# An antibody Fv against Gar1 from Acidianus

The binder covers a surface made mostly of strands, where a patch of isoleucines is bordered by charged side chains and loops. This surface belongs to the target, the H/ACA RNA-protein complex protein Gar1 from Acidianus. All structures and outcomes here come from computer prediction, and none has been confirmed by experiment.

Target sequence: MTKINTFYLGTFYKQVLEDKWLIKASRDVDYTRHDPIGRIVLDSKGNRVGKVIDVIGNVQNPYALVIPITPSPPKGELYVEFPQRSKKVRRDRR

Starting design: VH: QVQLVESGPEMRKPGESLKISCKTSGYTFTNYLIAWVRQLPGKGLQWMGIINPKDGTTRYHPSVQGHVTMSTDSSLTTAYLQWSSLKASDTGIYYCARGPDIKYYVAEYRSWGQGTLVTVSS VL: DIQLTQSPDSLAVSLGERATINCKSSQSLFDERMDSSNLAWYQHKSGQPPKLLFFWVDLRMSGVSDRFSGSGSGTDFTLTIDNLQAEDVALYYCQHETRYITNFGQGTKLEIK

Backbone model:
């Protein structure tokens, strides 16, 4: 598997909206530093399991809202993929 | 588990009225939009419109605006599609689908009814 | 109003070979917040409801074969089926949804040559 940048997201906390997952970190995270919104969610084996569509709560107690692509939430820690790109506007594709 | 079960096949003559139904289960009815999608003979899938069951707001494709009416009954967790005056060109298969949730509008129709065949002929 | 145009309208491909279906939108579907385009792909076999294959271009649903792949950005999108199997014979549709507005492409019929 090609090495990718990943960042700890949390673990499954509960199902909401009948088919979405709330993910809660069991240790300190700073979602303002590595914003998980729009990132692919990986299970502990590196399999894609969903995508983060929102962050709710507050900075000290955030929850990630995930739309799943699998029928049930995986056990264990979940991570997000990060692309290697900066936030700068790309100019070479205009 | 999410289910959408549509009413059975219908046969009608032009000018007659019709109301077909889409009974939902396995989720909170008012959290998701309901879409109607049809397939006319020899044609592809055509989005007809969407209804928000929480407040009753609707959006119709221009090709069916004024010709069909979408409605819901939350106590029965059921969506409806109805015509006051059918045309022969309405012959086709009509699907309901659970559309986006009302908050995020993610473009993915995961759950569909089995389809209702509507036949309109003299 | 965002229009989706698929090409080709139909194609026939030999078993084991690659099928390529294109979809072009009249406006960009890119959503900066989600870092992806609001474009989905469906398979529709006779007698069954449509089946969601991908959303956000390349996010494959569980149970969809890894022979299928989605790609593209902005206005130009592609569904690719490698190692074509007999069970892949179907109509294929792209779809966008932006708020309450959606359209399907006109569809592409895939057959075995």
């Amino acid at each position: 598997m090609t090495k990718i940048n990943t960042f700890y997201l949390g673990t499954f906390y509960k199902q909401v909206l009948e088919d979405k997952w709330l993910i809660k970190a069991s240790r300190d995270v700073d979602y303002t530093r590595h914003d998980p919104i729009g990132r692919i969610v990986l299970d502990s084996k590196g399999n894609r399991v969903g995508k983060v569509i929102d962050v709710i709560g507050n900075v000290q107690n955030p929850y990630a809202l995930v739309i799943p692509i699998t029928p049930s939430p995986p056990k264990g820690e979940l991570y997000v993929e990060f692309p290697q790109r900066s936030k700068k506007v790309r100019r070479d594709r205009r | 588990q999410v289910q959408l079960v549509e009413s059975g096949p219908e046969m009608r003559k032009p000018g007659e009225s019709l109301k077909i139904s889409c009974k939902t289960s396995g989720y909170t009815f008012t959290n998701y939009l309901i879409a109607w999608v049809r397939q006319l003979p020899g044609k592809g899938l055509q989005w007809m419109g969407i209804i928000n069951p929480k407040d009753g707001t609707t959006r119709y494709h221009p090709s069916v605006q004024g010709h069909v009416t979408m409605s819901t009954d939350s106590s029965l967790t059921t969506a409806y599609l109805q015509w006051s005056s059918l045309k022969a060109s309405d012959t086709g298969i009509y699907y309901c689908a659970r559309g986006p949730d009302i908050k995020y509008y993610v473009a993915e129709y995961r759950s569909w009814g089995q389809g209702t065949l509507v036949t309109v002929s003299s | 109003d965002i229009q989706l145009t698929q090409s080709p309208d139909s194609l026939a491909v030999s078993l084991g070979e690659r099928a390529t279906i294109n979809c072009k939108s009249s406006q960009s579907l890119f959503d900066e917040r989600m870092d992806s385009s609001n474009l989905a792909w469906y398979q529709h076999k006779s007698g069954q409801p449509p089946k969601l294959l991908f959303f956000w271009v390349d996010l494959r649903m569980s149970g969809v074969s890894d022979r299928f792949s989605g790609s593209g950005s902005g206005t130009d999108f592609t569904l690719t089926i490698d190692n074509l199997q007999a069970e892949d014979v179907a109509l294929y549709y792209c779809q966008h949804e932006t708020r309450y507005i959606t359209n399907f492409g006109q569809g592409t019929k895939l057959e075995i040559k």

Binder residues carry H: for the heavy chain or L: for the light chain and are numbered sequentially along each, while target residues have no prefix. Each variant is built on the running best and compared with it.

## The charged borders and the isoleucine patch

What happens when H:Tyr32Lys and L:Asp35Leu enter the starting design? The pair is predicted to stabilize the complex, and this variant becomes the running best. In CDR-H1, the tyrosine's hydrogen bonds to Asp19, Lys20 and the Leu17 backbone give way to a lysine salt bridge with Asp19, despite the like charge of Lys20 nearby. In CDR-L1, leucine gives up a salt bridge with Arg39 and packs against Gly38 and Arg39.

Elsewhere, H:Lys103 gains a salt bridge with Asp54, while L:Trp56 loses its packing on Ile53 and Ile67. The new charge pairs may outweigh the losses, but neither replacement can be credited alone.

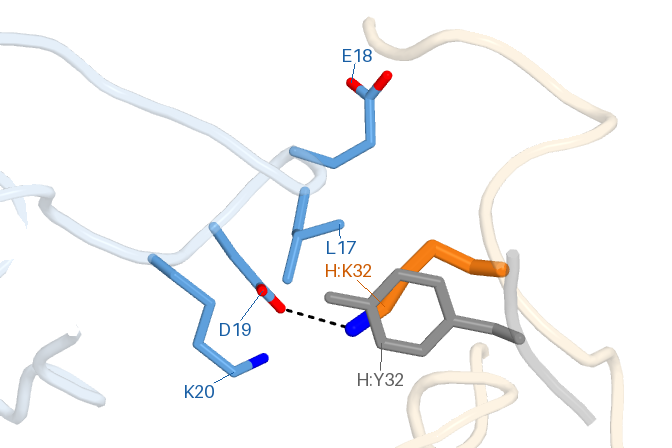
H:Tyr32Lys beside Leu17, Glu18, Asp19 and Lys20, with the old side chain in gray, the new one in orange and target residues in blue. Throughout, dashed lines are the polar contacts of just the one model drawn; a bond that most other predictions lack is treated as absent in the text.

How does H:Tyr27Phe fare alongside L:Phe55Pro? Predicted binding is weaker. H:Phe27 rests against Glu18 just as the tyrosine does. The framework residue L:Phe55 covers Ile67 and Ile69, whereas proline only grazes Ile69, and the H:Lys103 salt bridge also disappears. Proline lacks a backbone NH and may distort the approach to CDR-L2, though that is an inference.

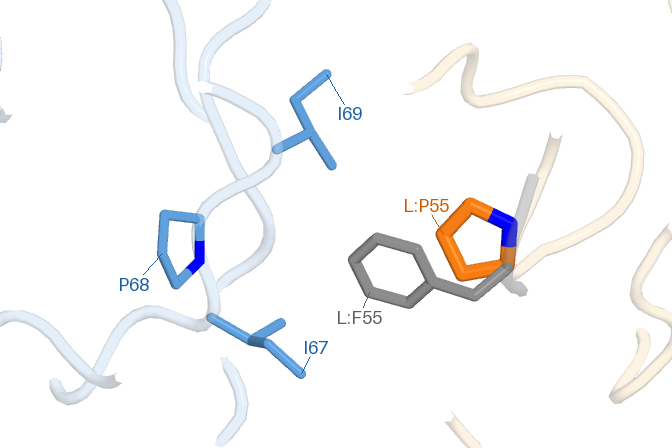
L:Phe55Pro with Ile67, Pro68 and Ile69 of the target.

What comes of combining H:Thr28Lys, L:Arg33Asp, L:Met34Tyr and L:Leu35Gly? Together they are predicted to diminish binding sharply. L:Arg33 packs on Ile37, hydrogen-bonds to the Ile53 backbone and pairs with Asp54. Aspartate merely brushes Ile37 and Gly38, and it brings a negative charge to an acidic neighborhood.

L:Tyr34 contacts Ile53 but loses the methionine's hold on Lys51, and L:Gly35 has no lasting contact. H:Lys28 keeps only the backbone hydrogen bond to Glu18. Stripping so much from CDR-L1 probably accounts for much of the loss.

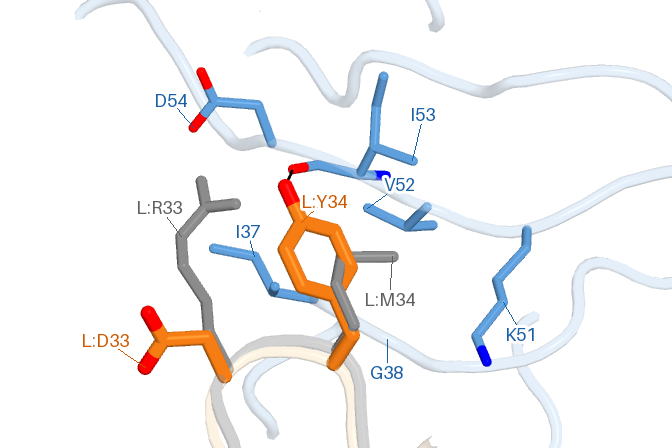
L:Met34Tyr and L:Arg33Asp near Ile37, Gly38 and the stretch from Lys51 to Asp54.

## CDR-H3 and the surrounding loops

What is the effect of H:Tyr104Leu with H:Arg110Lys? These CDR-H3 replacements are predicted to destabilize the complex severely, leaving no reliable docked structure. In the running best, H:Tyr104 lies against Leu17, Ile53, Asp54 and Leu65 and hydrogen-bonds to Asp54, while H:Arg110 bonds to the Pro68 backbone. Leucine has neither ring nor hydroxyl, and lysine keeps the charge but offers fewer hydrogen-bonding options. Either change could be responsible.

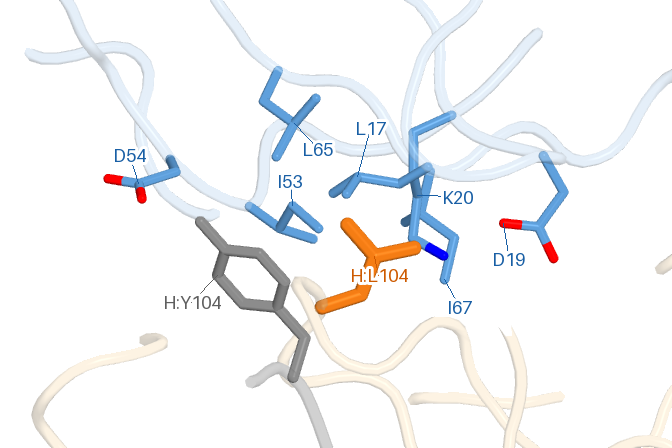
H:Tyr104Leu laid onto the earlier design's pose, among target residues including Leu17, Ile53, Asp54 and Leu65.

How does the binder respond to H:Thr28Val, H:Lys32Glu, H:Val106Asn and L:Leu59Ile? Predicted binding is far weaker, and the binder cannot be placed with confidence. Valine lacks the hydroxyl that H:Thr28 offers Glu18, and glutamate puts a negative charge where H:Lys32 pairs with Asp19. Asparagine makes a hydrophobic contact with Ile67 polar, and isoleucine reshapes the side chain resting on Lys51 and Ile69. The charge reversal is a plausible cause, but it is not tested separately.

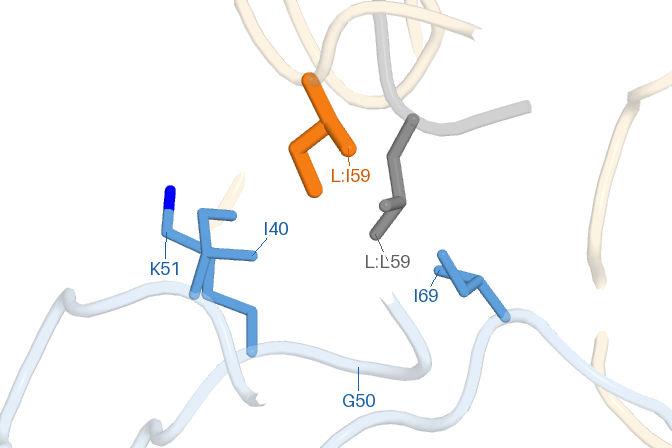
L:Leu59Ile with Ile40, Gly50, Lys51 and Ile69.

What do L:Met61Ile and L:Ser62Asn do in CDR-L2? Predicted binding is essentially unchanged, so the running best stays. Position L:61 skims Ile69 with either side chain. L:Asn62 keeps the backbone-to-backbone hydrogen bond with Ile69 and the packing on Thr70, and also reaches Pro71, while H:Lys103 loses its salt bridge. A bond between main chains depends little on the side chain, which may explain the tolerance.

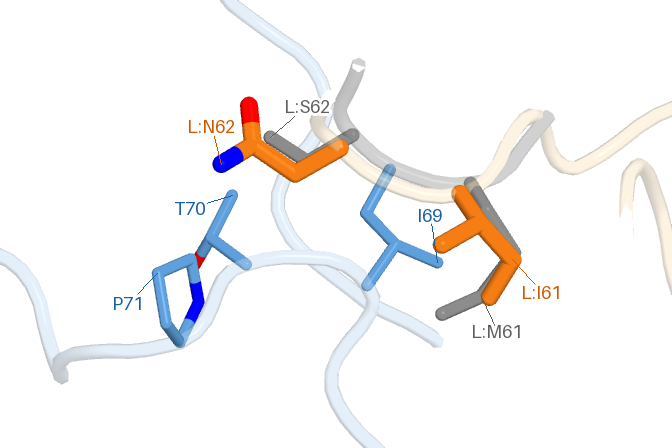
L:Ser62Asn and L:Met61Ile beside Ile69, Thr70 and Pro71.

Where does H:Tyr104Lys with L:Leu35Asp lead? The pair is predicted to diminish binding greatly, with no dependable binding orientation. Lysine could in principle pair with Asp54, but it offers no ring to Leu17, Ile53 and Leu65. Aspartate removes the leucine's packing on Gly38 and Arg39, yet it is the starting residue and forms a salt bridge in that design. Suspicion therefore falls mainly on losing the tyrosine.

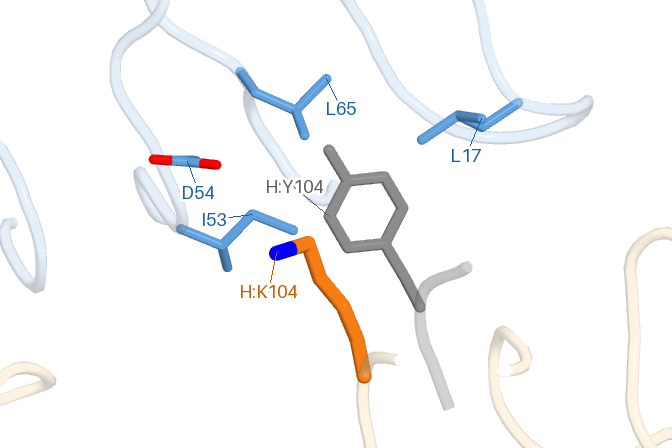
H:Tyr104Lys among Leu17, Ile53, Asp54 and Leu65.

What if H:Tyr27Phe is paired with H:Arg98Thr? The variant is predicted to destabilize the complex strongly, and its placement on the target is uncertain. H:Arg98, at the base of CDR-H3, forms a salt bridge with Asp19 that a short, neutral threonine cannot make. Since H:Phe27 preserves its Glu18 contact in an earlier variant, the arginine seems the more costly loss.

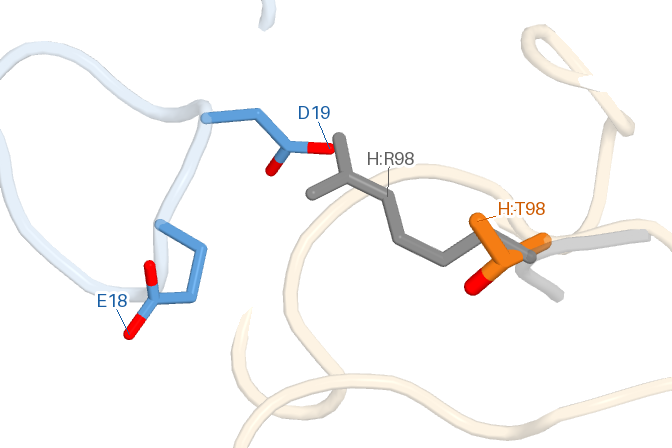
H:Arg98Thr laid onto the earlier design's pose, near Glu18 and Asp19.

What does H:Arg110Leu do on its own? Predicted binding is much weaker, and no credible docked arrangement emerges. Leucine's side chain cannot donate the hydrogen bond that arginine gives the Pro68 backbone. This single replacement shows that the position matters to the prediction, whether through that bond or through support for the shape of CDR-H3.

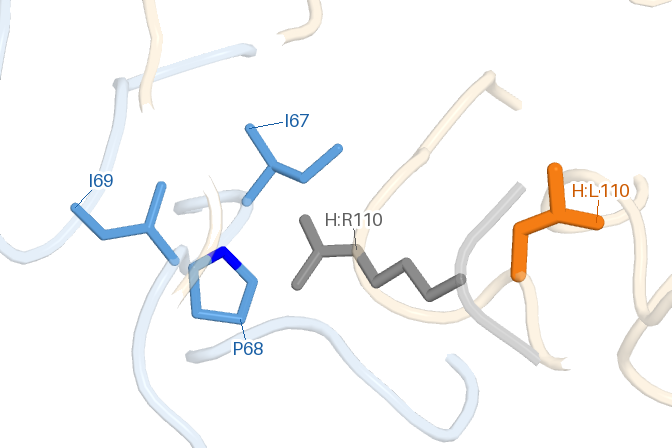
H:Arg110Leu laid onto the earlier design's pose, beside Ile67, Pro68 and Ile69.

## The light-chain loops and their neighbors

How much does L:Arg60Met matter? It leaves predicted binding about the same and is not carried forward. Both side chains have only glancing contact with Ile69, so the positive charge at this CDR-L2 position appears to contribute little.

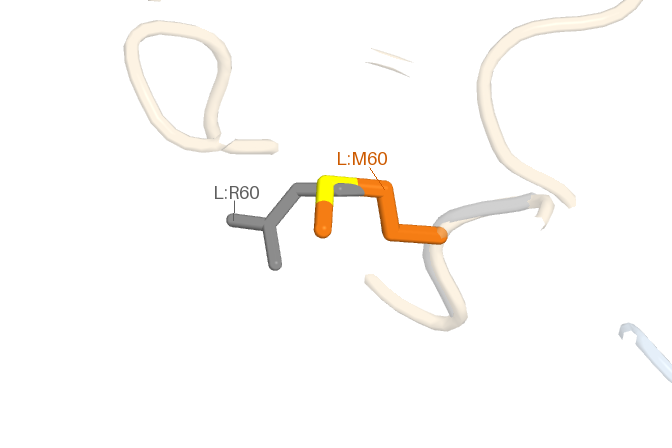
L:Arg60Met, with no target residue close enough to be drawn.

What follows from H:Thr28Lys, H:Tyr104Lys, L:Arg33Asp and L:Met34Tyr together? They are predicted to diminish binding drastically, and no trustworthy structure of the complex results. The variant removes the threonine hydroxyl at Glu18 and the methionine side chain on Lys51 and Ile53. It also removes both H:Tyr104 and L:Arg33, which hold Ile53 and Asp54 from the two chains. Losing both partners of that strand may leave the binder without an anchor.

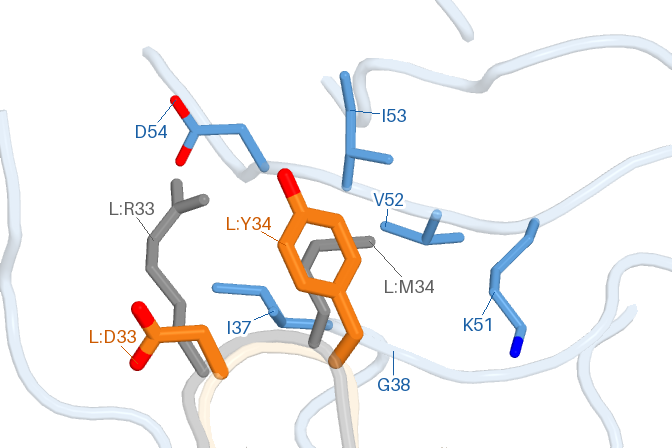
L:Met34Tyr and L:Arg33Asp shown with Ile37, Gly38, Lys51, Val52, Ile53 and Asp54.

And what about L:Met61Leu alone? It is predicted to boost binding, and the variant becomes the running best. Leucine, like methionine, hardly touches Ile69, so its own contacts do not explain the gain. Its neighbor L:Ser62 does add a hydrogen bond to the Ile69 backbone. Leucine may settle the loop in a way that isoleucine, tried alongside L:Ser62Asn, does not.

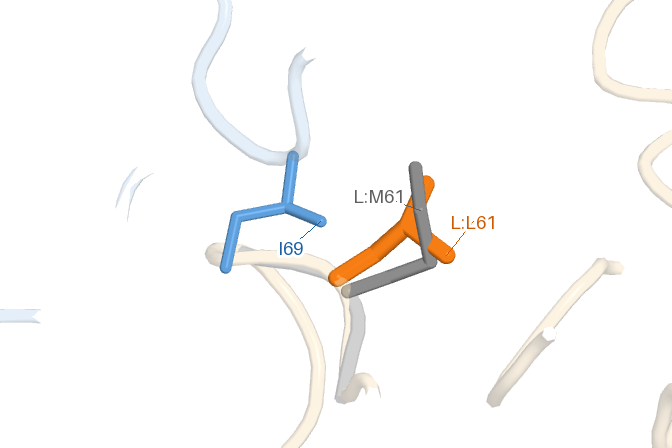
L:Met61Leu next to Ile69.

## The interface around Ile53 and Ile67

What difference does the added hydroxyl of L:Phe55Tyr make? Predicted binding is far weaker. Tyrosine still packs on Ile67 and gains a hydrogen bond to the Pro68 backbone, but it no longer packs on Ile69. H:Val106 also loses Ile67, and H:Lys32 loses its packing on Glu18. Accommodating the hydroxyl may shift the binder, costing more than the new bond returns.

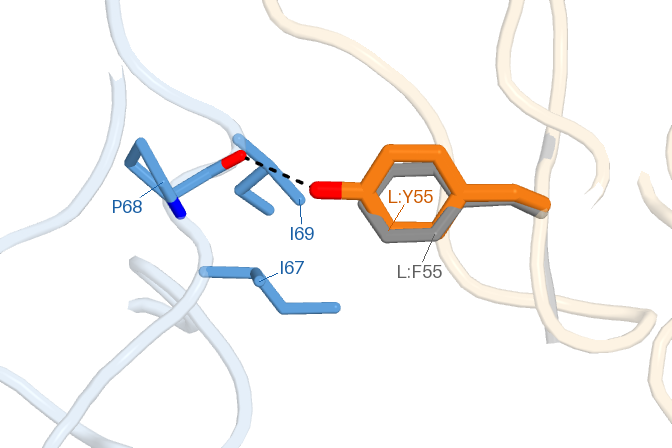
L:Phe55Tyr with Ile67, Pro68 and Ile69.

How do H:Arg98His and H:Tyr104Ile play out? They are predicted to destabilize the complex. Histidine, shorter and mostly neutral, has no persistent target contact in place of the Asp19 salt bridge. Isoleucine keeps only Ile53 of the tyrosine's four partners and cannot hydrogen-bond to Asp54. Both losses plausibly contribute.

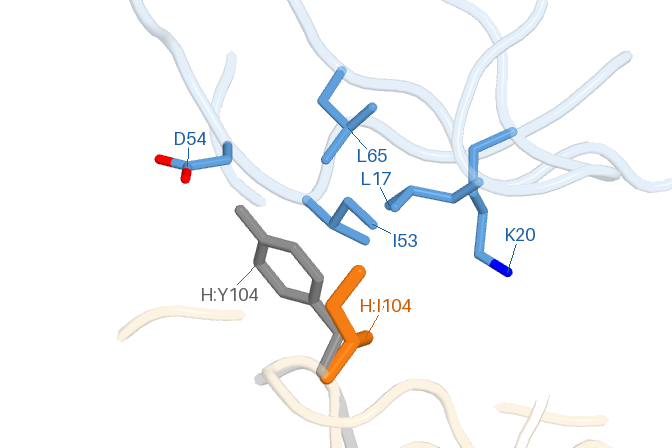
H:Tyr104Ile near Leu17, Lys20, Ile53, Asp54 and Leu65.

What results from H:Ile102Glu, H:Ala107Gly, L:Phe55Ile and L:Ile101Thr? The combination is predicted to boost binding and becomes the running best. H:102 and H:107 in CDR-H3 and L:101 in CDR-L3 make no sustained target contact before or after. L:Ile55 trades the ring's packing on Ile67 and Ile69 for a faint touch on Ile69.

H:Glu108 loses its packing on Ile67 but also its closeness to the like-charged Asp19. Reduced repulsion may help, although the contacts do not clearly explain the gain and no replacement is isolated. Proline at L:55 makes similarly little contact, so lost packing alone is unlikely to explain that earlier variant's decline.

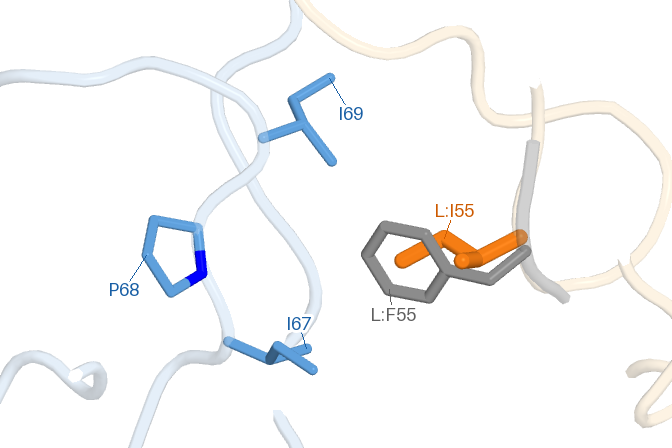
L:Phe55Ile beside Ile67, Pro68 and Ile69.

## The whole interface

This variant is the best overall, with a confidently modelled interface and predicted binding far stronger than at the start. It carries H:Tyr32Lys, H:Ile102Glu, H:Ala107Gly, L:Asp35Leu, L:Phe55Ile, L:Met61Leu and L:Ile101Thr.

Final design: VH: QVQLVESGPEMRKPGESLKISCKTSGYTFTNKLIAWVRQLPGKGLQWMGIINPKDGTTRYHPSVQGHVTMSTDSSLTTAYLQWSSLKASDTGIYYCARGPDEKYYVGEYRSWGQGTLVTVSS VL: DIQLTQSPDSLAVSLGERATINCKSSQSLFDERMLSSNLAWYQHKSGQPPKLLFIWVDLRLSGVSDRFSGSGSGTDFTLTIDNLQAEDVALYYCQHETRYTTNFGQGTKLEIK

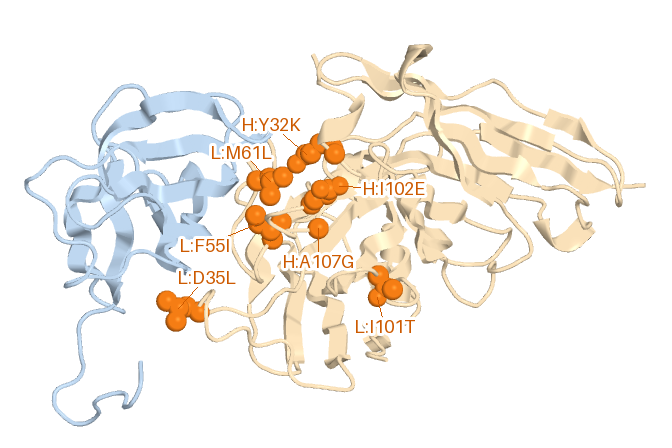
The whole final complex, with the target in pale blue, the binder in pale orange and side chains that differ from the start as orange spheres.

The predictions favor positive side chains facing the target's aspartates: H:Lys32 and H:Arg98 at Asp19, and L:Arg33 at Asp54. They favor tyrosine at H:104, spanning Leu17, Ile53 and Leu65 while bonding to Asp54. Every variant that replaces it has weaker predicted binding, though always with other replacements present. The most direct evidence supports arginine at H:110, which reaches the Pro68 backbone.

Around these anchors, the favored design sets nonpolar side chains at H:106, L:34, L:35, L:59 and L:61, against the isoleucines and the stems of Arg39 and Lys51. It also keeps backbone hydrogen bonds from H:28 to Glu18 and from L:62 to Ile69, while L:60 tolerates losing its charge. The predictions argue against tyrosine at L:55 and leucine at H:110 and, less directly, against proline at L:55 and acidic residues at H:32 or L:33.